# Mutating an antibody against an IPExxxVDY family protein

The site on this target, an IPExxxVDY family protein from Hymenobacteraceae, posed a mixed chemical problem. Lysines and acidic residues lay in loops beside aromatic and aliphatic side chains, so a binder had to cover greasy surface without leaving buried charges unpaired. The binder was an antibody Fv, and each candidate was made from, and compared with, the best design so far, called the incumbent. All structures and effects on binding here are a model's predictions, presumably sensible but never measured.

Target sequence: MKIIKKYLSNKELEPIHQLLGEHVYMVYSERFRVNINLNLFESSCFSLSSKKGFFNFQTSWIDFDDYEYYQLHIEQTDNPKGIKKSEGGFMLPFSTINITPSSAIVKVELFEDKDEEEWNSEGRELITVKYDSSLLFTQQDEKQFLVGVSETIADLTLFIRDRQSIVEHLEPMKKRLEWK

Starting heavy and light chains: VH: EVKLHQSGAELVNPGASVKISCKAPGYTFTGFFIEWVKQRPGHGLEWIGEIQPFFGITNYNEKFKDKATFTADTSSNTAYMQLSSLTSDDSAVYYCAKASPFYWGQGTTVTVSS VL: DIELTQSPSSMYASLGERVTITCKASQDIYNSVNWFQQKPGKSPKTLIYHASYLMDGVPSRFSGSGSGQDYSLIISSLEFEDMGIYYCLQGLNDPETFGGGTKLELK

Modelled complex:
Amino acid sequence: MKIIKKYLSNKELEPIHQLLGEHVYMVYSERFRVNINLNLFESSCFSLSSKKGFFNFQTSWIDFDDYEYYQLHIEQTDNPKGIKKSEGGFMLPFSTINITPSSAIVKVELFEDKDEEEWNSEGRELITVKYDSSLLFTQQDEKQFLVGVSETIADLTLFIRDRQSIVEHLEPMKKRLEWK
Amino acid sequence: EVKLHQSGAELVNPGASVKISCKAPGYTFTGFFIEWVKQRPGHGLEWIGEIQPFFGITNYNEKFKDKATFTADTSSNTAYMQLSSLTSDDSAVYYCAKASPFYWGQGTTVTVSS
Amino acid sequence: DIELTQSPSSMYASLGERVTITCKASQDIYNSVNWFQQKPGKSPKTLIYHASYLMDGVPSRFSGSGSGQDYSLIISSLEFEDMGIYYCLQGLNDPETFGGGTKLELK
């Protein structure tokens, strides 16, 4: 059995450190897909607005000969990513979700997931890829939201204040890091 | 280069109003809050409040909510603070700053004559 | 309101000395603290943000540390240009609040 670990870099972890103690006012995306029954939103990019600018979440599908996984990307920027702009710099149509009330983030938890590849015709061992999949944010008022990689290829999910859906999403995963 | 520039010193009569401008080039103006801070001689620094220029979100220190009003003009990358019903207690240096990380303007001295 | 208590309120130190200025919050502030330096007649200058991140262009002799309620600004080896007043600011809750300041003077 071969285990491959694909965790966030220190550069990608730095924005997470800065989210501790921050208020998130809104979430931006060019477009959301919405499942109202599960209080979840799906998109290729979520941008969290804060006093420190925007914290952008994206995912990409990484495909190697022997294994594949959905890589989470995190970046802090001056503008929301994934929202198109005109040549004059005006944002084109986009979707937002209000985080109300905006209370400070007091804990962040990072969860790893795994993906397993079966033996090929050459009799190779099972390959397990462990990768950072989801971030759970806890606010001062104990409310939570989660940004994570969806089982849908190259998409993110956002769960807002639906504890049952968050718990179900995280159930197969393991907590790897915590900031408080 | 982030360099905030504030309007010049003001000498005003009691009861008047003043509007301080804060031009904020060198970064994406719409991406960050503009903070407003008061400093009186012999006193420390006091947070007045803030504005998010794109969304128009304002947060005021309760002490100043009837004193200060924030606006912003995204076409000129300029934030404004209006101070109303001025008294001698309002004589101070007023700063704007880009939030997180803080980049400070040079300050605007307001003197309320008696 | 979150109160920030800076210590000391003033101090004298010699060139080359290690200087520590503390900022104690009335509750946990989750690294939401900034440190500023202000010289006479000048606007404040940001030294440290988010408790421990050094602002670009600030000399490496400055550092920040702490967690929970207790935060520190450290100057590893005092230089002449470091004289001034130092302030901390919490940004966790509105109203944002400053510490009372620490005046740093040469012996």

Numbering runs sequentially along each chain. In the starting model, heavy E50, light D94 and light E96 formed salt bridges with target K51. Heavy F54 and F55 lay against a hydrophobic patch that included target M26, Y28 and M91, while the light chain covered the stretch from target E14 to H23.

## Heavy F32R + light L92G

This candidate ranked worse than the starting design. Heavy F32, in CDR-H1, had rested against target K52 and D78. Light L92, in CDR-L3, had touched target G21 and A104 and hydrogen-bonded through its backbone to H23. Arginine put a positive charge near a lysine, and glycine removed a side chain, but the complex could not be modelled with confidence, so the new contacts were unknown.

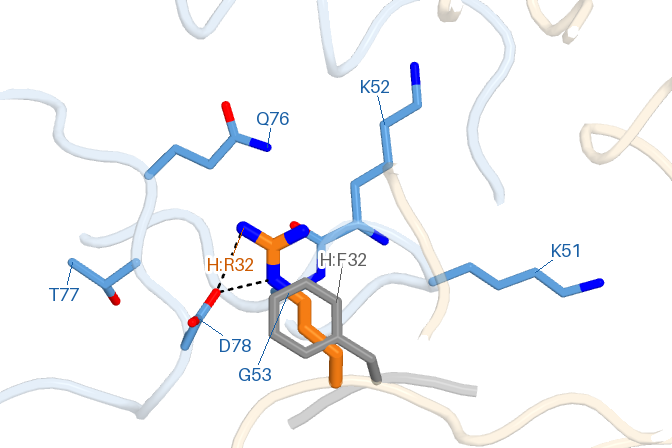
Heavy F32R near target K52 and D78, with the old side chain gray, the new one orange and target residues blue. Only one of the repeated predictions is pictured each time, with dashes for its possible hydrogen bonds; the text counts only contacts that most of the models share.

## Heavy G31L + light Y49R + G91S + L92T

The predicted effect of these mutations was negative. Heavy G31 had grazed target G53, F54 and D78, the framework residue light Y49 had grazed Q18, and light G91 had lain near G21 and K51. Added bulk, a new charge or the loss of light L92's packing could each have mattered, and no reliable pose emerged to separate them.

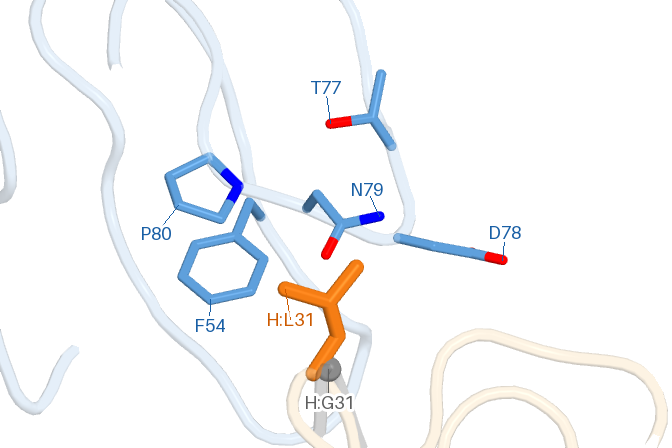
Heavy G31L, laid onto the earlier pose, near target F54, D78 and P80.

## Light Y30N + N93D

The pair ranked worse. Light Y30, in CDR-L1, had covered target L20 and V106, whereas light N93 only brushed H23 and Q140. The new placement was uncertain, but a small polar asparagine would plausibly cover those aliphatic residues less well than a ring.

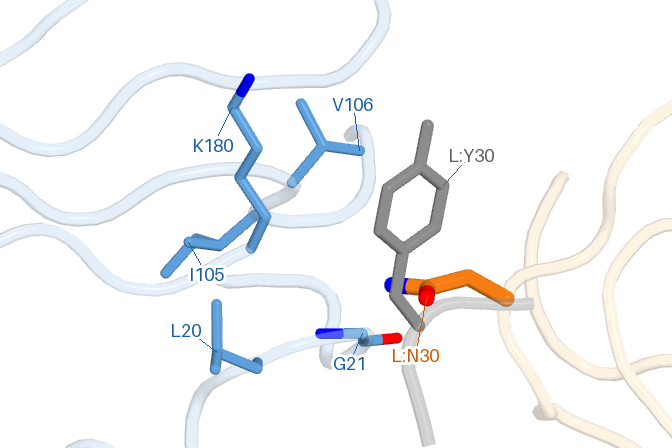
Light Y30N beside target L20 and V106.

## Heavy F32R + light Y30I + S32N + H50R

This combination also ranked below the incumbent, with no dependable pose. Light H50, in CDR-L2, had packed against target H17 and Q18 and hydrogen-bonded to K52 and the H17 backbone. Arginine cannot accept a hydrogen bond from lysine as histidine can. However, the rings of heavy F32 and light Y30 went too, and light S32 grew beside target G21, leaving the cause open.

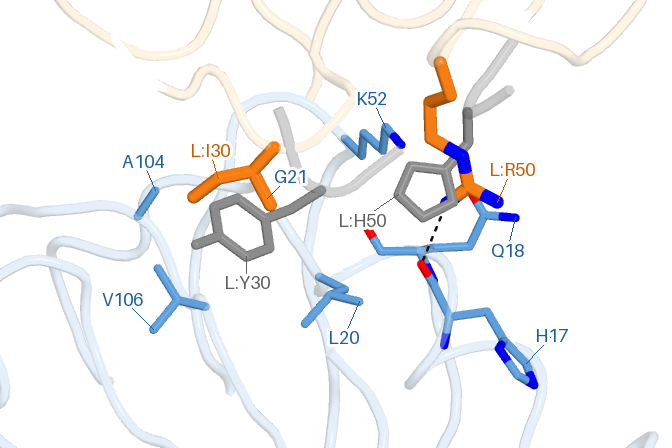
Light H50R and Y30I near target H17, Q18, L20, K52 and V106.

## Heavy G31L + F33L + E50A + light Y53V

Here too the predicted effect was negative. Heavy F33 had lain against target Y25 and K51, heavy E50 in CDR-H2 had paired with K51, and light Y53 had touched E14. Removing a countercharge from the lysine was a reasonable suspect, though the mutations came together and the resulting model was unreliable.

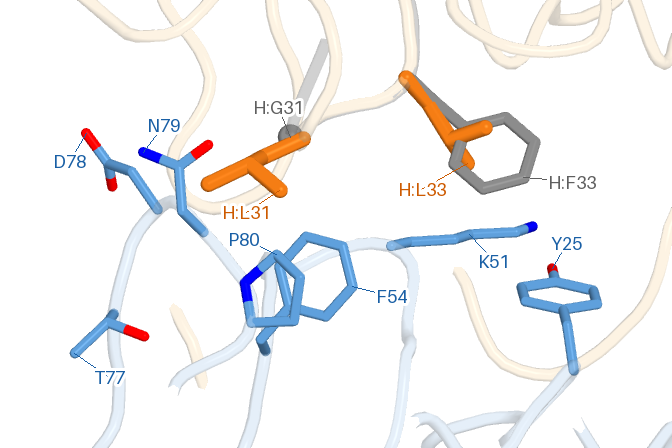
Heavy G31L and F33L, laid onto the earlier pose, near target Y25, K51, F54 and D78.

## Heavy G31Y + light H50M

The candidate ranked worse. Tyrosine added a large ring where heavy G31 had made little contact, while methionine removed light H50's capacity for side-chain hydrogen bonds. With the pose unresolved, this did not show whether heavy position 31 could take a ring.

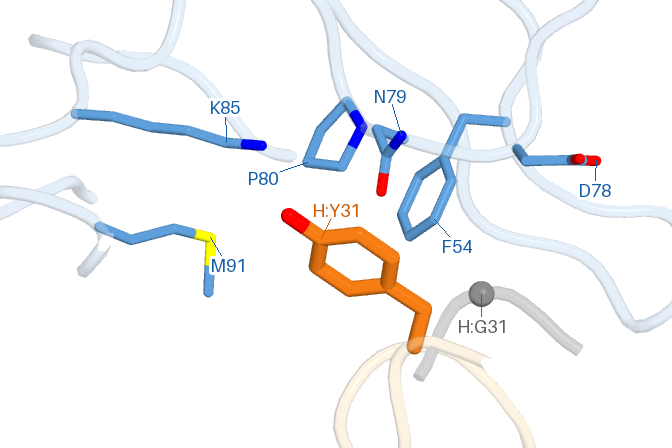
Heavy G31Y near target F54, P80 and M91.

## Heavy G31F + F32L

These neighbouring CDR-H1 mutations ranked better, and the candidate became the incumbent. Heavy F31 reached target F54, P80 and M91, nonpolar residues well suited to a phenyl ring. Heavy L32 kept none of the old phenylalanine's steady contacts, and heavy T28 lost its contact with target D78. The new hydrophobic packing probably outweighed those losses, although neither mutation was tested alone.

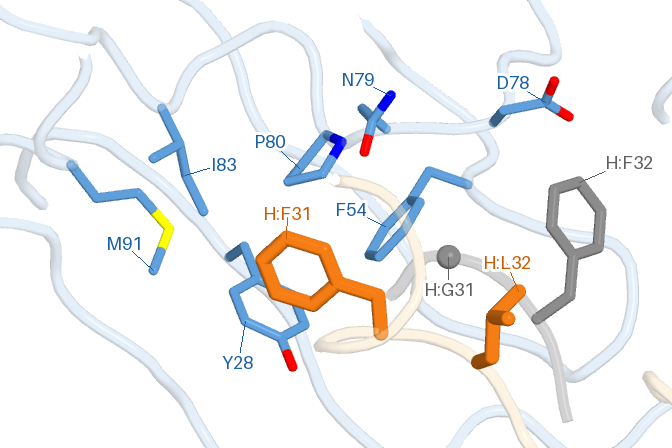
Heavy G31F and F32L near target F54, D78, P80 and M91.

## Heavy F54Y + light L92W

The predicted effect was strongly negative. Heavy F54, in CDR-H2, had been nestled against target M91 and F94, where a hydroxyl might lack a partner. Tryptophan might have crowded the space that light L92 occupied beside target G21 and A104. Both explanations remained conjecture, since no trustworthy pose was found.

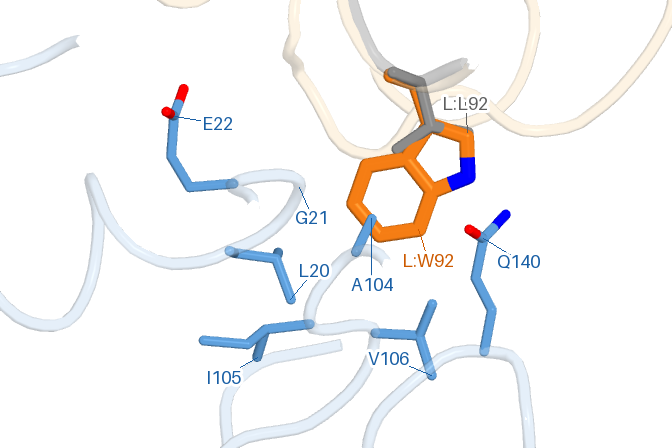
Light L92W, laid onto the earlier pose, near target G21, A104 and Q140.

## Heavy T28N + F33H + A99G + F102T

This set ranked far better and was carried forward. In CDR-H3, heavy A99 had simply packed against target K51, but G99 made a backbone-to-backbone hydrogen bond with it, perhaps because glycine allowed a closer approach. Heavy H33 preserved the packing on target Y25 and K51 with a more polar ring. Heavy N28 only brushed target N79 and K85, and heavy T102 brushed K52, at positions that had lacked steady contacts.

The pose also shifted. Heavy Y27 met target D78, heavy S100 hydrogen-bonded to E22, and light Y30 traded L20 for Q140, while light H50 stopped packing on H17 and Q18. The gain could not be assigned to any one mutation.

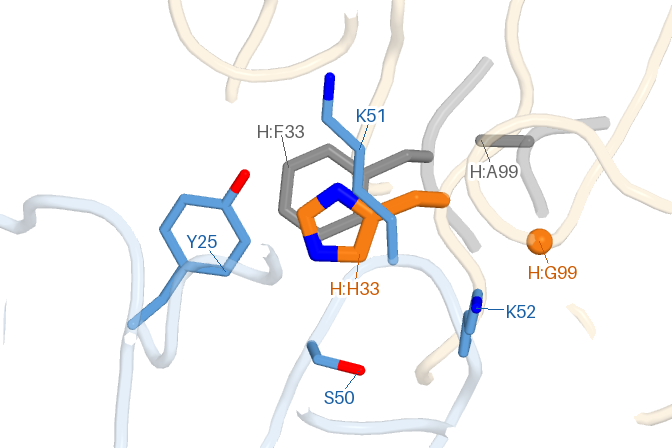
Heavy F33H and A99G beside target Y25 and K51.

## Heavy I34T + light S52D

The candidate ranked far worse. Neither heavy position 34 in CDR-H1 nor light position 52 in CDR-L2 held a steady target contact before or after, so contacts did not explain the result. Heavy 34 typically points into the antibody core, where a polar threonine could unsettle the loop.

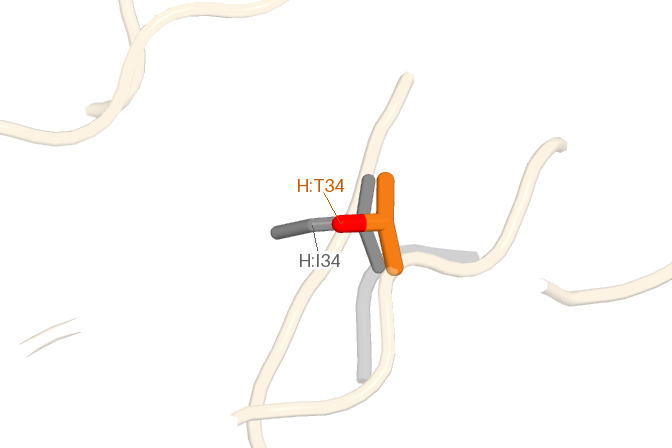
Heavy I34T, with no target residue close enough to be drawn.

## Heavy F31G + T102F

Restoring these starting residues had a large negative predicted effect. Heavy F31 had packed against target Y28, F54, P80 and M91, and glycine offered only a backbone hydrogen bond with D78 in exchange. Heavy F102 lost threonine's faint contact with target K52.

The pose moved, and heavy G99 lost its bond to target K51. Heavy F55 switched from target M26 to F94, which heavy F54 left, and heavy E50 gained packing on K51. The result supported a role for the ring at heavy 31, without excluding one for T102.

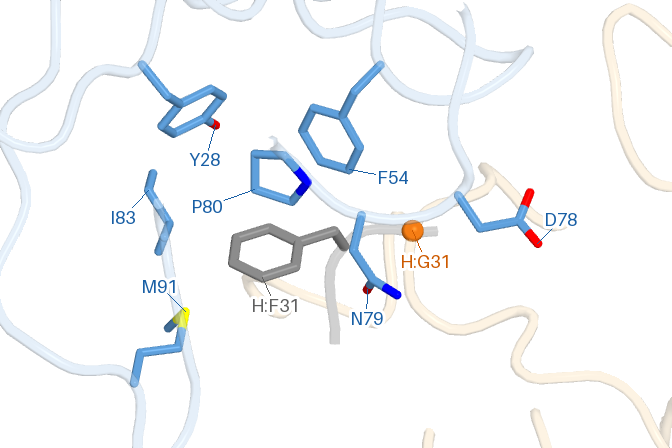
Heavy F31G near target Y28, F54, D78, P80 and M91.

## Heavy F31D + light L92F

This pair ranked far below the incumbent and could not be placed confidently. Aspartate replaced the ring on the hydrophobic patch with a negative charge, close to target D78. Phenylalanine also enlarged light L92, which by then packed on target Q140 and still bonded to H23. Either change could have been costly.

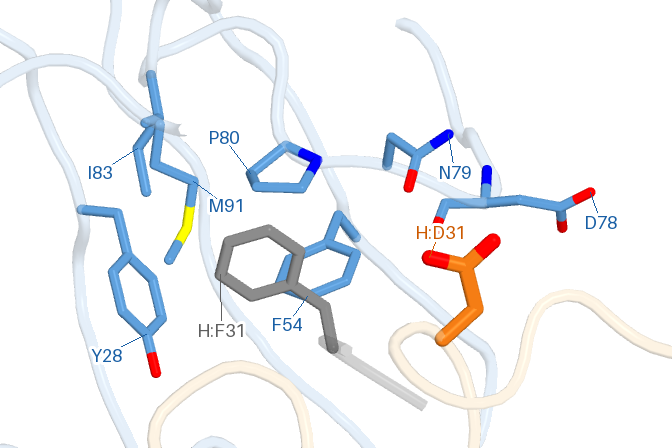
Heavy F31D near target F54, D78, P80 and M91.

## Heavy G99D + light N31E

The predicted effect was negative. Heavy D99 packed against target K52 without forming a salt bridge, and the backbone bond to K51 disappeared. In CDR-L1, light N31 had hydrogen-bonded to the backbone of target K180, which E31 merely grazed. Light H50 lost its hold on K180 as well. Placing acids near lysines apparently did not repay the lost backbone hydrogen bonds.

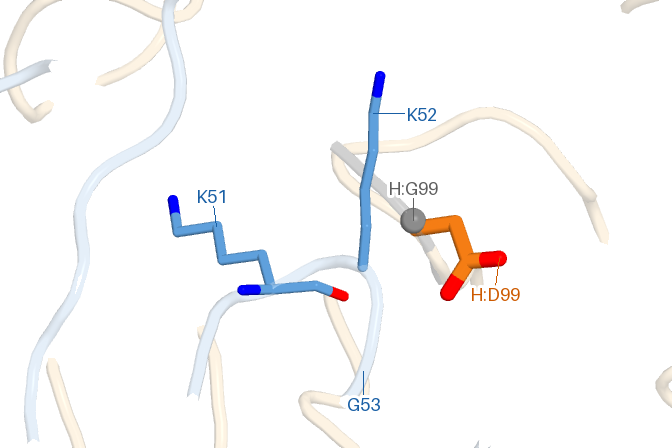
Heavy G99D beside target K51, K52 and G53.

## Light S32G + H50D

The candidate ranked far worse, with no credible pose. Light S32 had only skimmed target G21, but light H50 had packed against L20 and K180 and hydrogen-bonded to their backbones. Losing the histidine was the likelier cause, since aspartate is smaller and cannot ordinarily donate a side-chain hydrogen bond.

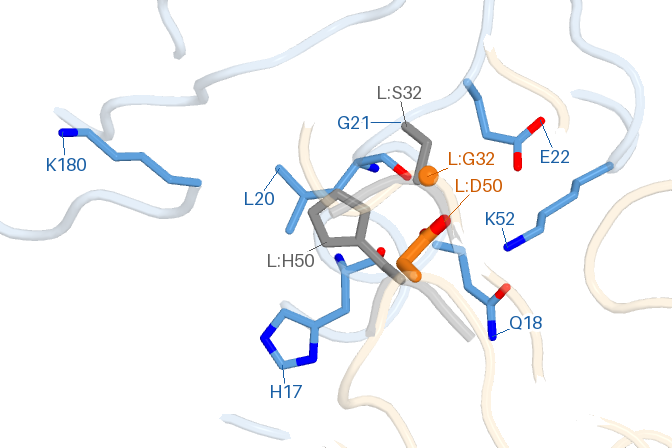
Light H50D and S32G, laid onto the earlier pose, near target L20, G21 and K180.

## Light A51T + S52D

These CDR-L2 mutations ranked better and were kept. Neither position touched the target steadily before or after, so any benefit was presumably indirect, perhaps through the loop carrying light H50. The reappearance of light S52D suggested that heavy I34T had caused the earlier drop, unless light A51T compensated for the aspartate.

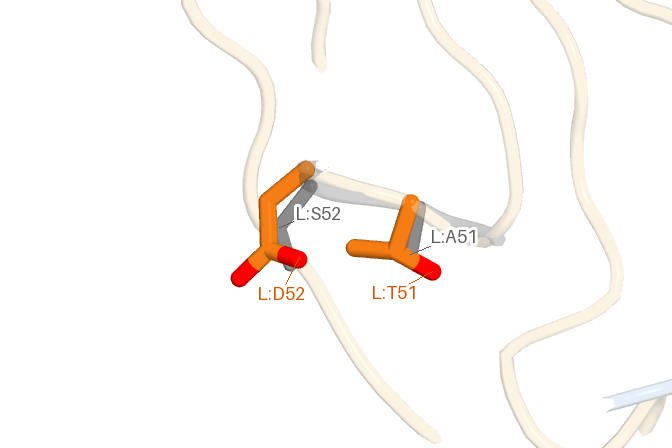
Light A51T and S52D, with no target residue close enough to be drawn.

## The resulting design and what this target wants

The best design carried heavy T28N + G31F + F32L + F33H + A99G + F102T and light A51T + S52D. It ranked far better than the start, and its predicted interface was moderately confident.

Final heavy and light chains: VH: EVKLHQSGAELVNPGASVKISCKAPGYNFTFLHIEWVKQRPGHGLEWIGEIQPFFGITNYNEKFKDKATFTADTSSNTAYMQLSSLTSDDSAVYYCAKGSPTYWGQGTTVTVSS VL: DIELTQSPSSMYASLGERVTITCKASQDIYNSVNWFQQKPGKSPKTLIYHTDYLMDGVPSRFSGSGSGQDYSLIISSLEFEDMGIYYCLQGLNDPETFGGGTKLELK

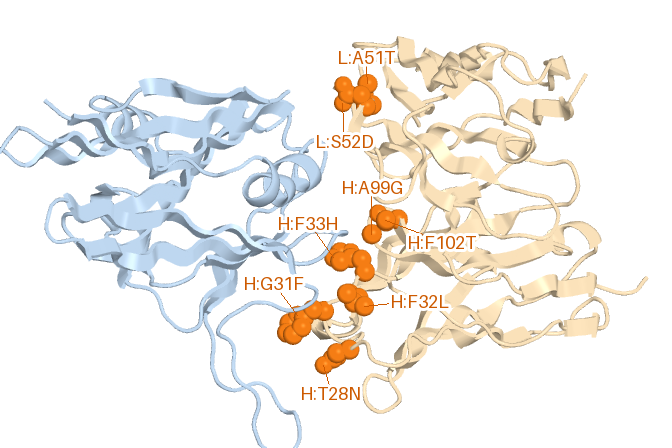
The whole final complex, with the target pale blue, the binder pale orange and side chains that differ from the start as orange spheres.

The predictions favored phenylalanines at heavy 31, 54 and 55, covering target M26, Y28, F54, P80, M91 and F94. Around target K51, they favored keeping the acids heavy E50, light D94 and light E96, with histidine at heavy 33 and glycine at heavy 99. In the final model, heavy K98 also paired with target D78, and heavy S100 hydrogen-bonded to E22.

On the light chain, the favored design kept Y30 against target V106 and Q140, and the medium-sized L92 beside Q140. N31 and H50 supplied hydrogen bonds to the target backbone, while Y49 and Y53 covered target H17, Q18 and L20.

Candidates ranked worse whenever they replaced light Y30, H50 or L92, removed the ring from heavy 31, made heavy 34 polar, or put acids at heavy 99 and light 31. Because mutations always came in groups, these are cautions about single positions and fall short of proof. Overall, the predictions favored rings on the nonpolar patch and an intact set of salt bridges and backbone hydrogen bonds, with no extra charge introduced at their expense.